# Designing a minibinder against a DUF3343 domain

A binder at this site has to cover an oily surface while accommodating the charges around it. The target, a DUF3343 domain-containing protein from Paenibacillus, presents leucine, methionine and proline side chains among acidic and basic ones. Burying the former is usually favorable, but burying a charge without a partner is costly.

All the complexes here are models, and every binding outcome is a prediction drawn from them, not a measurement.

Target sequence: MEEGEDMESGHANEELVMAFDSTQQALRAEMLMEYVGLDIDTCPTPKEITAGCALSIQFHSDNLEQVKSLVVTEHIEIKGIFCKQGAEYIIISIT

Starting binder: MSSERRRERRWRRLFRDREFYEAVKREFEEFERYVEEEAKEGGDSEELIELYRRFERFFERVKRAFEED

The two are predicted to dock like this:
């Protein structure tokens, strides 16, 4: 029977990963997110995410809407925002 | 066990990955050349310089983790 590890299955663990194809855009995103007071951590891009830049930004899912707004307003070019689901990373709609 | 502690353990392993170190080193060297070329044309804005320093600090973090292994 499926492990009702549902306490664990809701675990997109509340951390999201923003990935990039451009190093400059990754660094720019880090700068802008810090400027607006977002709590972030620059981290290695997970191998499961195909991206052109080894740097990614991890942030808490509570900030997702603010992050989406910043990306649009500042015209930050990203590969995507991903949520870890088990062994996979699932892209989150930004629109 | 907090998700913060689990996240730290995962990042530590990834920072010591040789392929990750080599990728960051290559990307930093490419970005450094880009900044130098922009400086020749007067394009090294305050923002670009700040981005360079941010990358430099990140690369130092990766180097320490890789070399302390």
């Amino acid at each position: 029977m499926e492990e009702g590890e549902d306490m664990e299955s809701g675990h997109a663990n509340e951390e999201l990963v923003m990935a990039f194809d451009s190093t400059q855009q990754a660094l720019r995103a880090e700068m802008l997110m810090e400027y607006v007071g977002l709590d972030i951590d620059t981290c290695p891009t997970p191998k499961e995410i195909t991206a052109g830049c080894a740097l990614s930004i991890q942030f808490h899912s509570d900030n997702l809407e603010q992050v989406k707004s910043l990306v649009v307003t500042e015209h930050i070019e990203i590969k995507g925002i991903f949520c870890k689901q088990g062994a996979e990373y699932i892209i989150i709609s930004i629109t | 066990m907090s998700s913060e502690r689990r996240r730290e353990r995962r990042w530590r392993r990834l920072f010591r990955d040789r392929e990750f170190y080599e990728a960051v080193k290559r990307e930093f060297e490419e970005f450094e050349r880009y900044v130098e070329e922009e400086a020749k044309e007067g394009g090294d804005s305050e923002e670009l310089i700040e981005l360079y320093r941010r990358f430099e600090r990140f690369f130092e973090r990766v180097k320490r983790a890789f070399e302390e292994d």

The binder has 69 residues and three helices. Initially, helix 1 lies against the target's strand residues around P44, helix 2 reaches its A54, Q24 and L27, and helix 3 runs along its helical residues from T23 to E34. Each mutant is made from, and compared with, the baseline: the best design up to that point.

## R7->H

R7->H is predicted to be harmless, and the baseline stays. In helix 1, arginine forms a salt bridge with the target's D41, whereas histidine only grazes D41 and E15. The binder's E19 also loses its bridge to the target's K47, so neither ion pair seems essential.

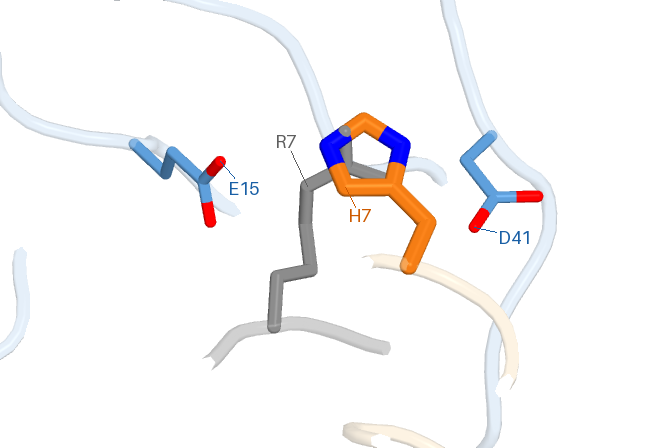
R7->H near target E15 and D41, with the old binder laid onto the new pose, the old side chain gray, the new one orange and target residues blue. Throughout, dashed lines are the polar contacts of just the one model drawn; the text goes by what most predictions agree on, which may be fewer bonds.

## F55->Y

F55->Y is expected to reduce affinity sharply. This helix 3 phenylalanine rests against the target's T23, L27 and L55. Tyrosine keeps T23 and L27 but loses L55, and the binder's W11 and F15 leave the target's P44. The added hydroxyl may fit poorly in such nonpolar surroundings.

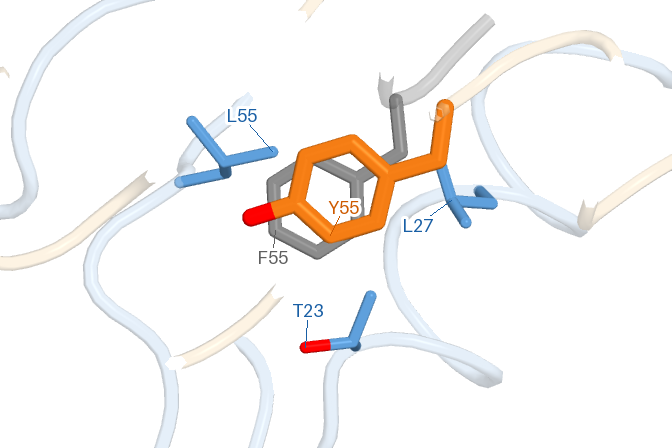
F55->Y with target T23, L27 and L55.

## L14->F

The L14->F mutant underperforms in silico. Either side chain touches the target's P44 from helix 1, but with phenylalanine the binder shifts. Its F15 leaves P44, and its D17 and E19 lose their salt bridges to the target's K47. The ring may be too bulky here.

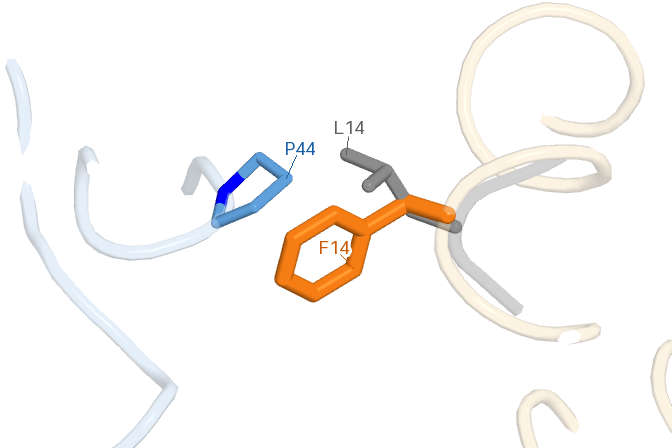
L14->F with target P44, the old binder laid onto the new pose.

## F55->I

F55->I comes out far behind in the prediction. No reliable binding arrangement emerges, so nothing can be said about new contacts in place of those with the target's T23, L27 and L55. Together with the tyrosine result, this suggests that the site needs phenylalanine's flat, hydroxyl-free ring, and that hydrophobicity alone is insufficient.

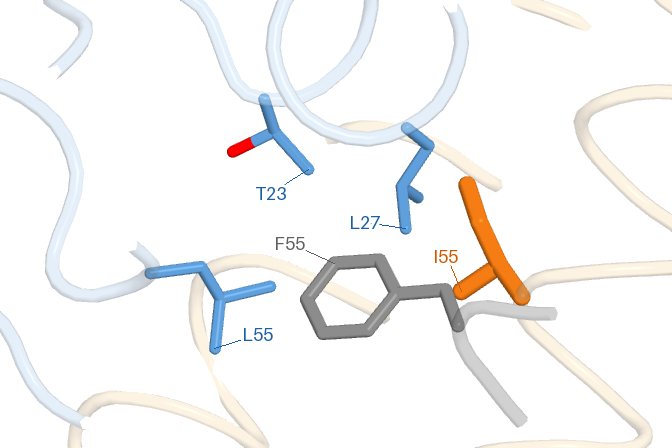
F55->I with target T23, L27 and L55.

## R54->W

R54->W is predicted to be very harmful. From helix 3, arginine lies against the target's M31 and forms salt bridges with its E30 and E34. Tryptophan touches M31 and E34 but cannot balance their neighborhood's negative charge, and the binder shifts. Replacing a cation with a bulky neutral ring beside these glutamates is the likely cost.

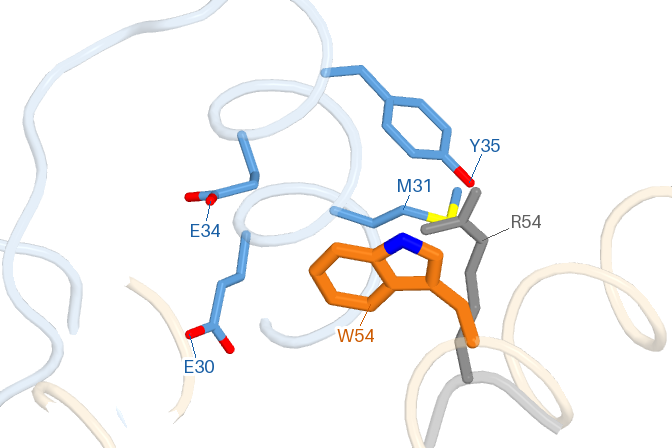
R54->W with target E30, M31, E34 and Y35, the old binder laid onto the new pose.

## E27->D

Shortening a helix 2 side chain through E27->D is expected to reduce affinity. Glutamate contacts the target's C53 and A54 and hydrogen bonds to the A54 backbone. Aspartate instead bonds to the target's T23 as the binder shifts. The charge is unchanged, so reach or geometry probably matters.

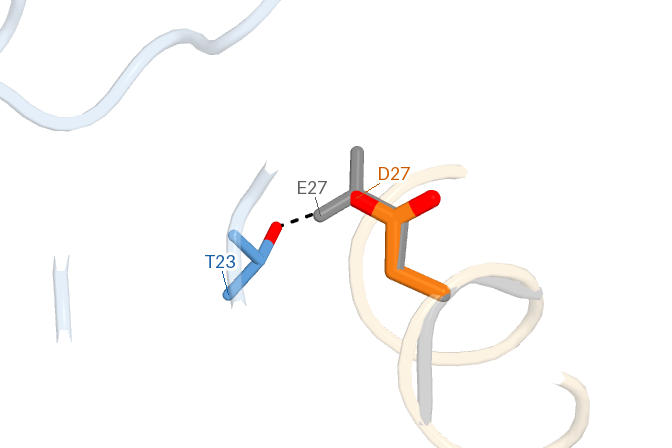
E27->D with target T23, the old binder laid onto the new pose.

## F20->Y

F20->Y leaves predicted affinity about level, and the baseline is unchanged. The helix 2 ring keeps its contact with the target's P44 but loses A54, while the binder's R7 settles against the target's D41. Unlike binder position 55, this position appears to have room for a hydroxyl.

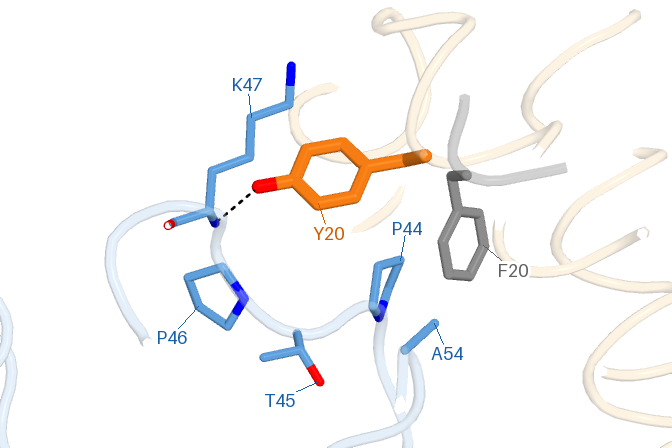
F20->Y with target P44, T45, P46, K47 and A54.

## S2->N

S2->N makes no real difference in silico and is not kept. At the start of helix 1, neither serine nor asparagine maintains contact with the target.

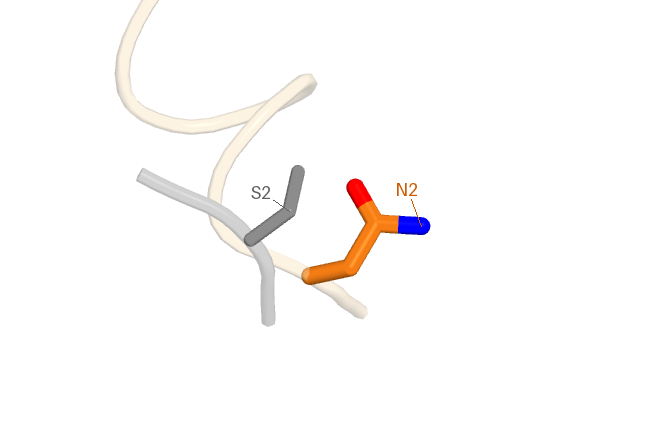
S2->N, the old binder laid onto the new pose, with no target residue near enough to draw.

## R54->K

R54->K is expected to enhance affinity and becomes the baseline. Lysine preserves the salt bridges to the target's E30 and E34 and the contact with M31, and it also nestles against L27 and E30. A slimmer cation plausibly fits more closely while supplying the charge that tryptophan lacks.

The binder shifts as well. Its L14 meets the target's A54, its E27 bonds to the backbone of the target's T23, and its R13 approaches the like-charged target K47. Binder F15, D17 and E19 lose their contacts, as they do in several weaker mutants, so those losses alone cannot explain the earlier setbacks.

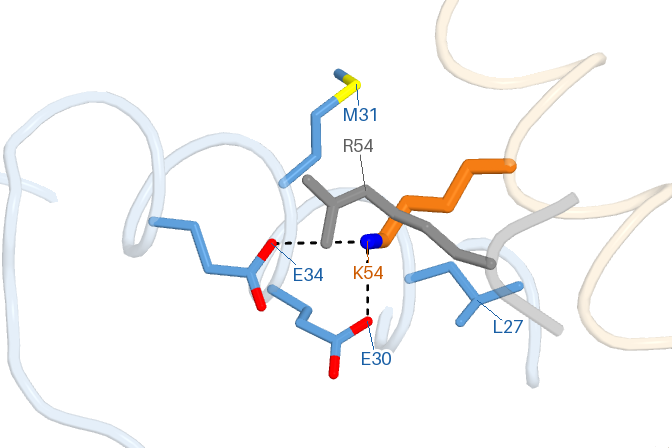
R54->K with target L27, E30, M31 and E34.

## E50->R

The charge reversal E50->R is predicted to be harmless, and the R54->K baseline stands. Glutamate in helix 3 leans on the target's M31, while arginine only brushes M31 and Y35. This contact seems to contribute little.

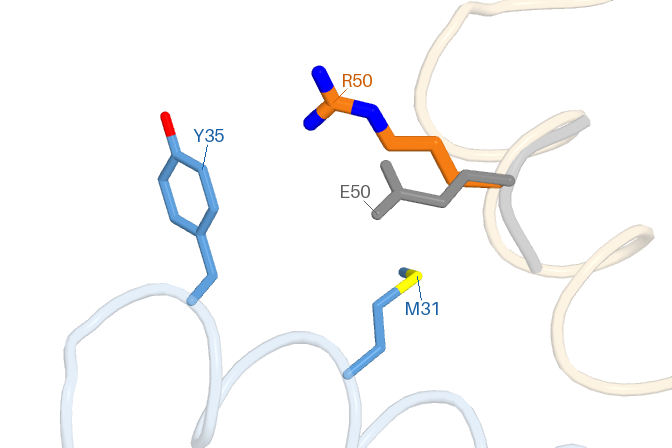
E50->R with target M31 and Y35.

## W11->Y

W11->Y underperforms badly in silico. Tryptophan spreads from helix 1 across the target's T42, C43, P44 and L55. Tyrosine retains all of these except P44. The larger ring system is probably needed to span the patch, though the new hydroxyl could also contribute to the loss.

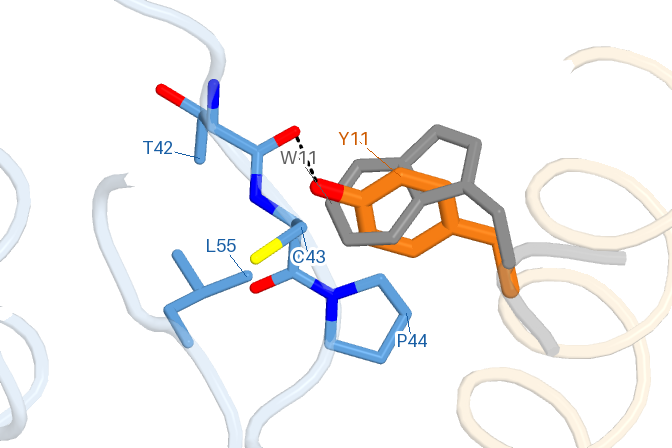
W11->Y with target T42, C43, P44 and L55.

## V24->I

V24->I comes out even in the prediction and is not adopted. Valine in helix 2 scarcely reaches the target's T23, and the larger isoleucine makes firm contact. Extra contact does not always bring a predicted gain.

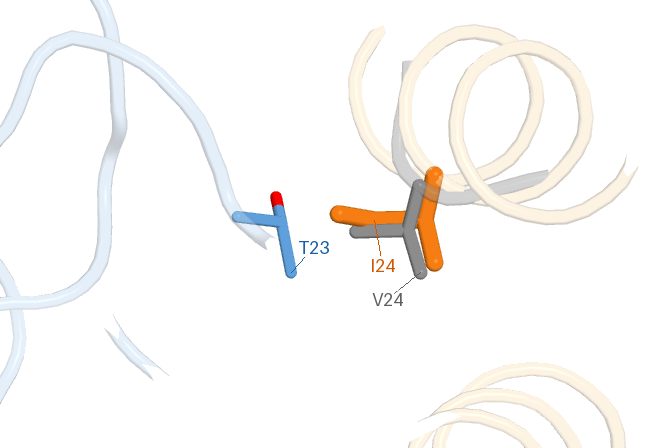
V24->I with target T23.

## E27->Q

E27->Q is predicted to be strongly harmful. In this baseline, glutamate sits against the target's S22 and T23, hydrogen bonding to both the side chain and backbone of T23. Glutamine keeps a bond to T23, but in a shifted pose it touches the target's C53 and bonds to the backbone at G52 and A54. Binder L14 and K54 lose their contacts with target A54 and L27, respectively. Since aspartate also falls short, the position seems to need both glutamate's length and its carboxylate.

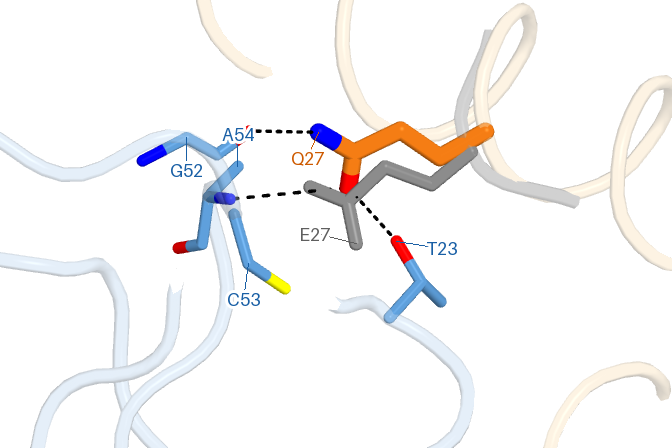
E27->Q with target T23, G52, C53 and A54, the old binder laid onto the new pose.

## R6->K

With R6->K, expected affinity is essentially unchanged, and so is the baseline. The swap preserves charge at a helix 1 position where neither residue engages the target consistently.

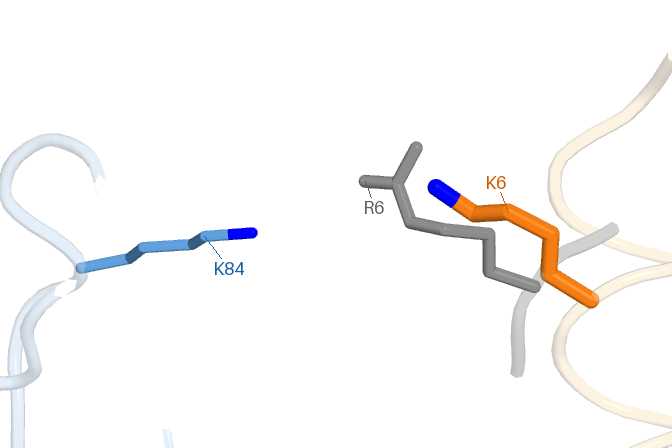
R6->K with target K84.

## E47->L

E47->L is predicted to be neutral and is not carried forward. Glutamate in helix 3 forms a salt bridge with the target's R28 and touches M31. Leucine gives up both and meets the target's Y35. Either the new contact compensates or the salt bridge is worth little.

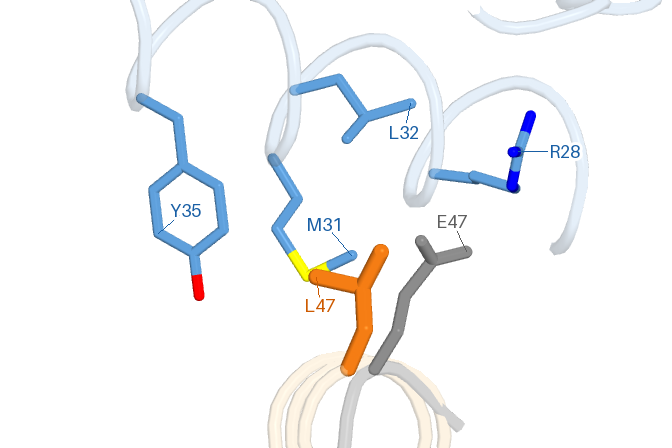
E47->L with target R28, M31, L32 and Y35.

## F31->H

F31->H is expected to reduce affinity greatly. Phenylalanine in helix 2 lies against the target's Q24. Histidine holds no lasting contact, and the binder takes up a different pose. The nonpolar ring may help set the binder's orientation, which a smaller, polar ring fails to do.

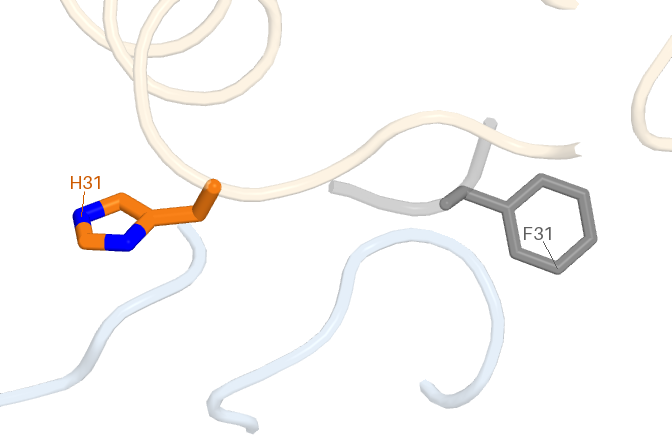
F31->H, the old binder laid onto the new pose, with no target residue near enough to draw.

## R10->Q

R10->Q outperforms in silico and joins R54->K in the baseline. Arginine in helix 1 only skims the target's P44, whereas the shorter, neutral glutamine sits against it. The binder's R13 also no longer lies close to the target's K47, but that happens in neutral and harmful mutants too. A better fit at P44 is thus the likelier explanation.

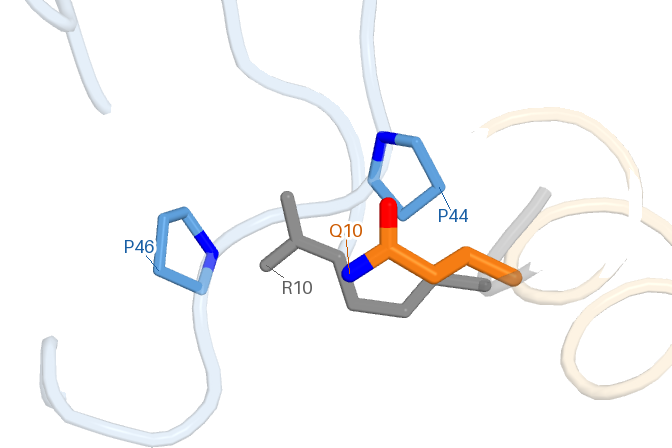
R10->Q with target P44 and P46.

## E47->L with Q10 in place

On this baseline, E47->L is predicted to be harmless and is not kept. Glutamate pairs with the target's R28 and touches M31, but it also lies near the like-charged target E74. Leucine removes attraction and repulsion alike and only grazes M31. The effects may cancel, or each may be small.

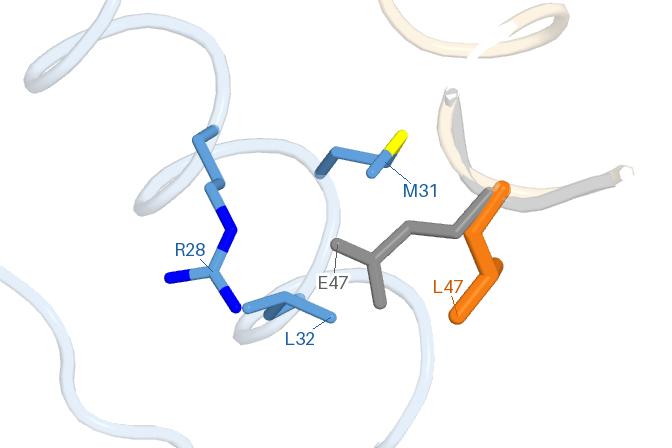
E47->L with target R28, M31 and L32.

## The final design

The best design is R10->Q/R54->K. It comes out ahead of the starting binder in the prediction, and its interface is modeled with confidence.

Final binder: MSSERRRERQWRRLFRDREFYEAVKREFEEFERYVEEEAKEGGDSEELIELYRKFERFFERVKRAFEED

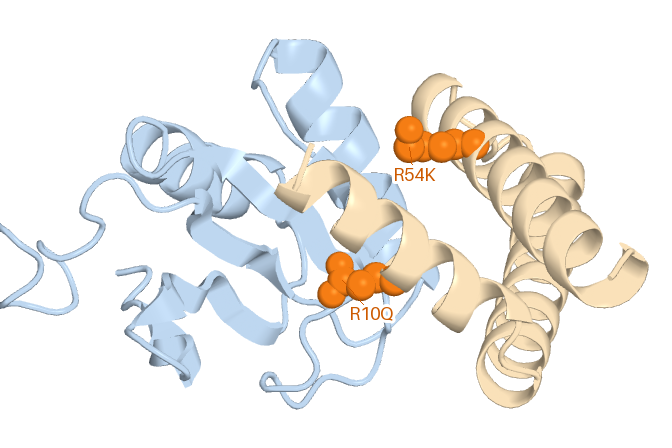
The final complex, with the target pale blue, the binder pale orange and the side chains that differ from the start as orange spheres.

## What this target wants

The predictions favor a binder anchored by well-fitted aromatic rings: W11 across the target's T42, C43, P44 and L55, F31 against its Q24, and F55 against its T23, Q24 and L27. Binder L51 and F58 add to the nonpolar cover around target L27, although neither is tested by replacement.

Among polar side chains, the models prefer lysine at binder position 54, pairing with the target's E30 and E34 while lying against L27 and M31. They favor glutamate at 27 for hydrogen bonds to the target's T23, and glutamine over arginine at 10, beside its P44. Binder positions 2, 6, 7, 20, 24, 47 and 50 tolerate the replacements tried, with no predicted benefit.

The changes to avoid, according to the predictions, are a bulky ring at binder position 14 or 54, a shorter or uncharged substitute for E27, and smaller, more polar or nonaromatic substitutes for the anchoring rings at 11, 31 and 55.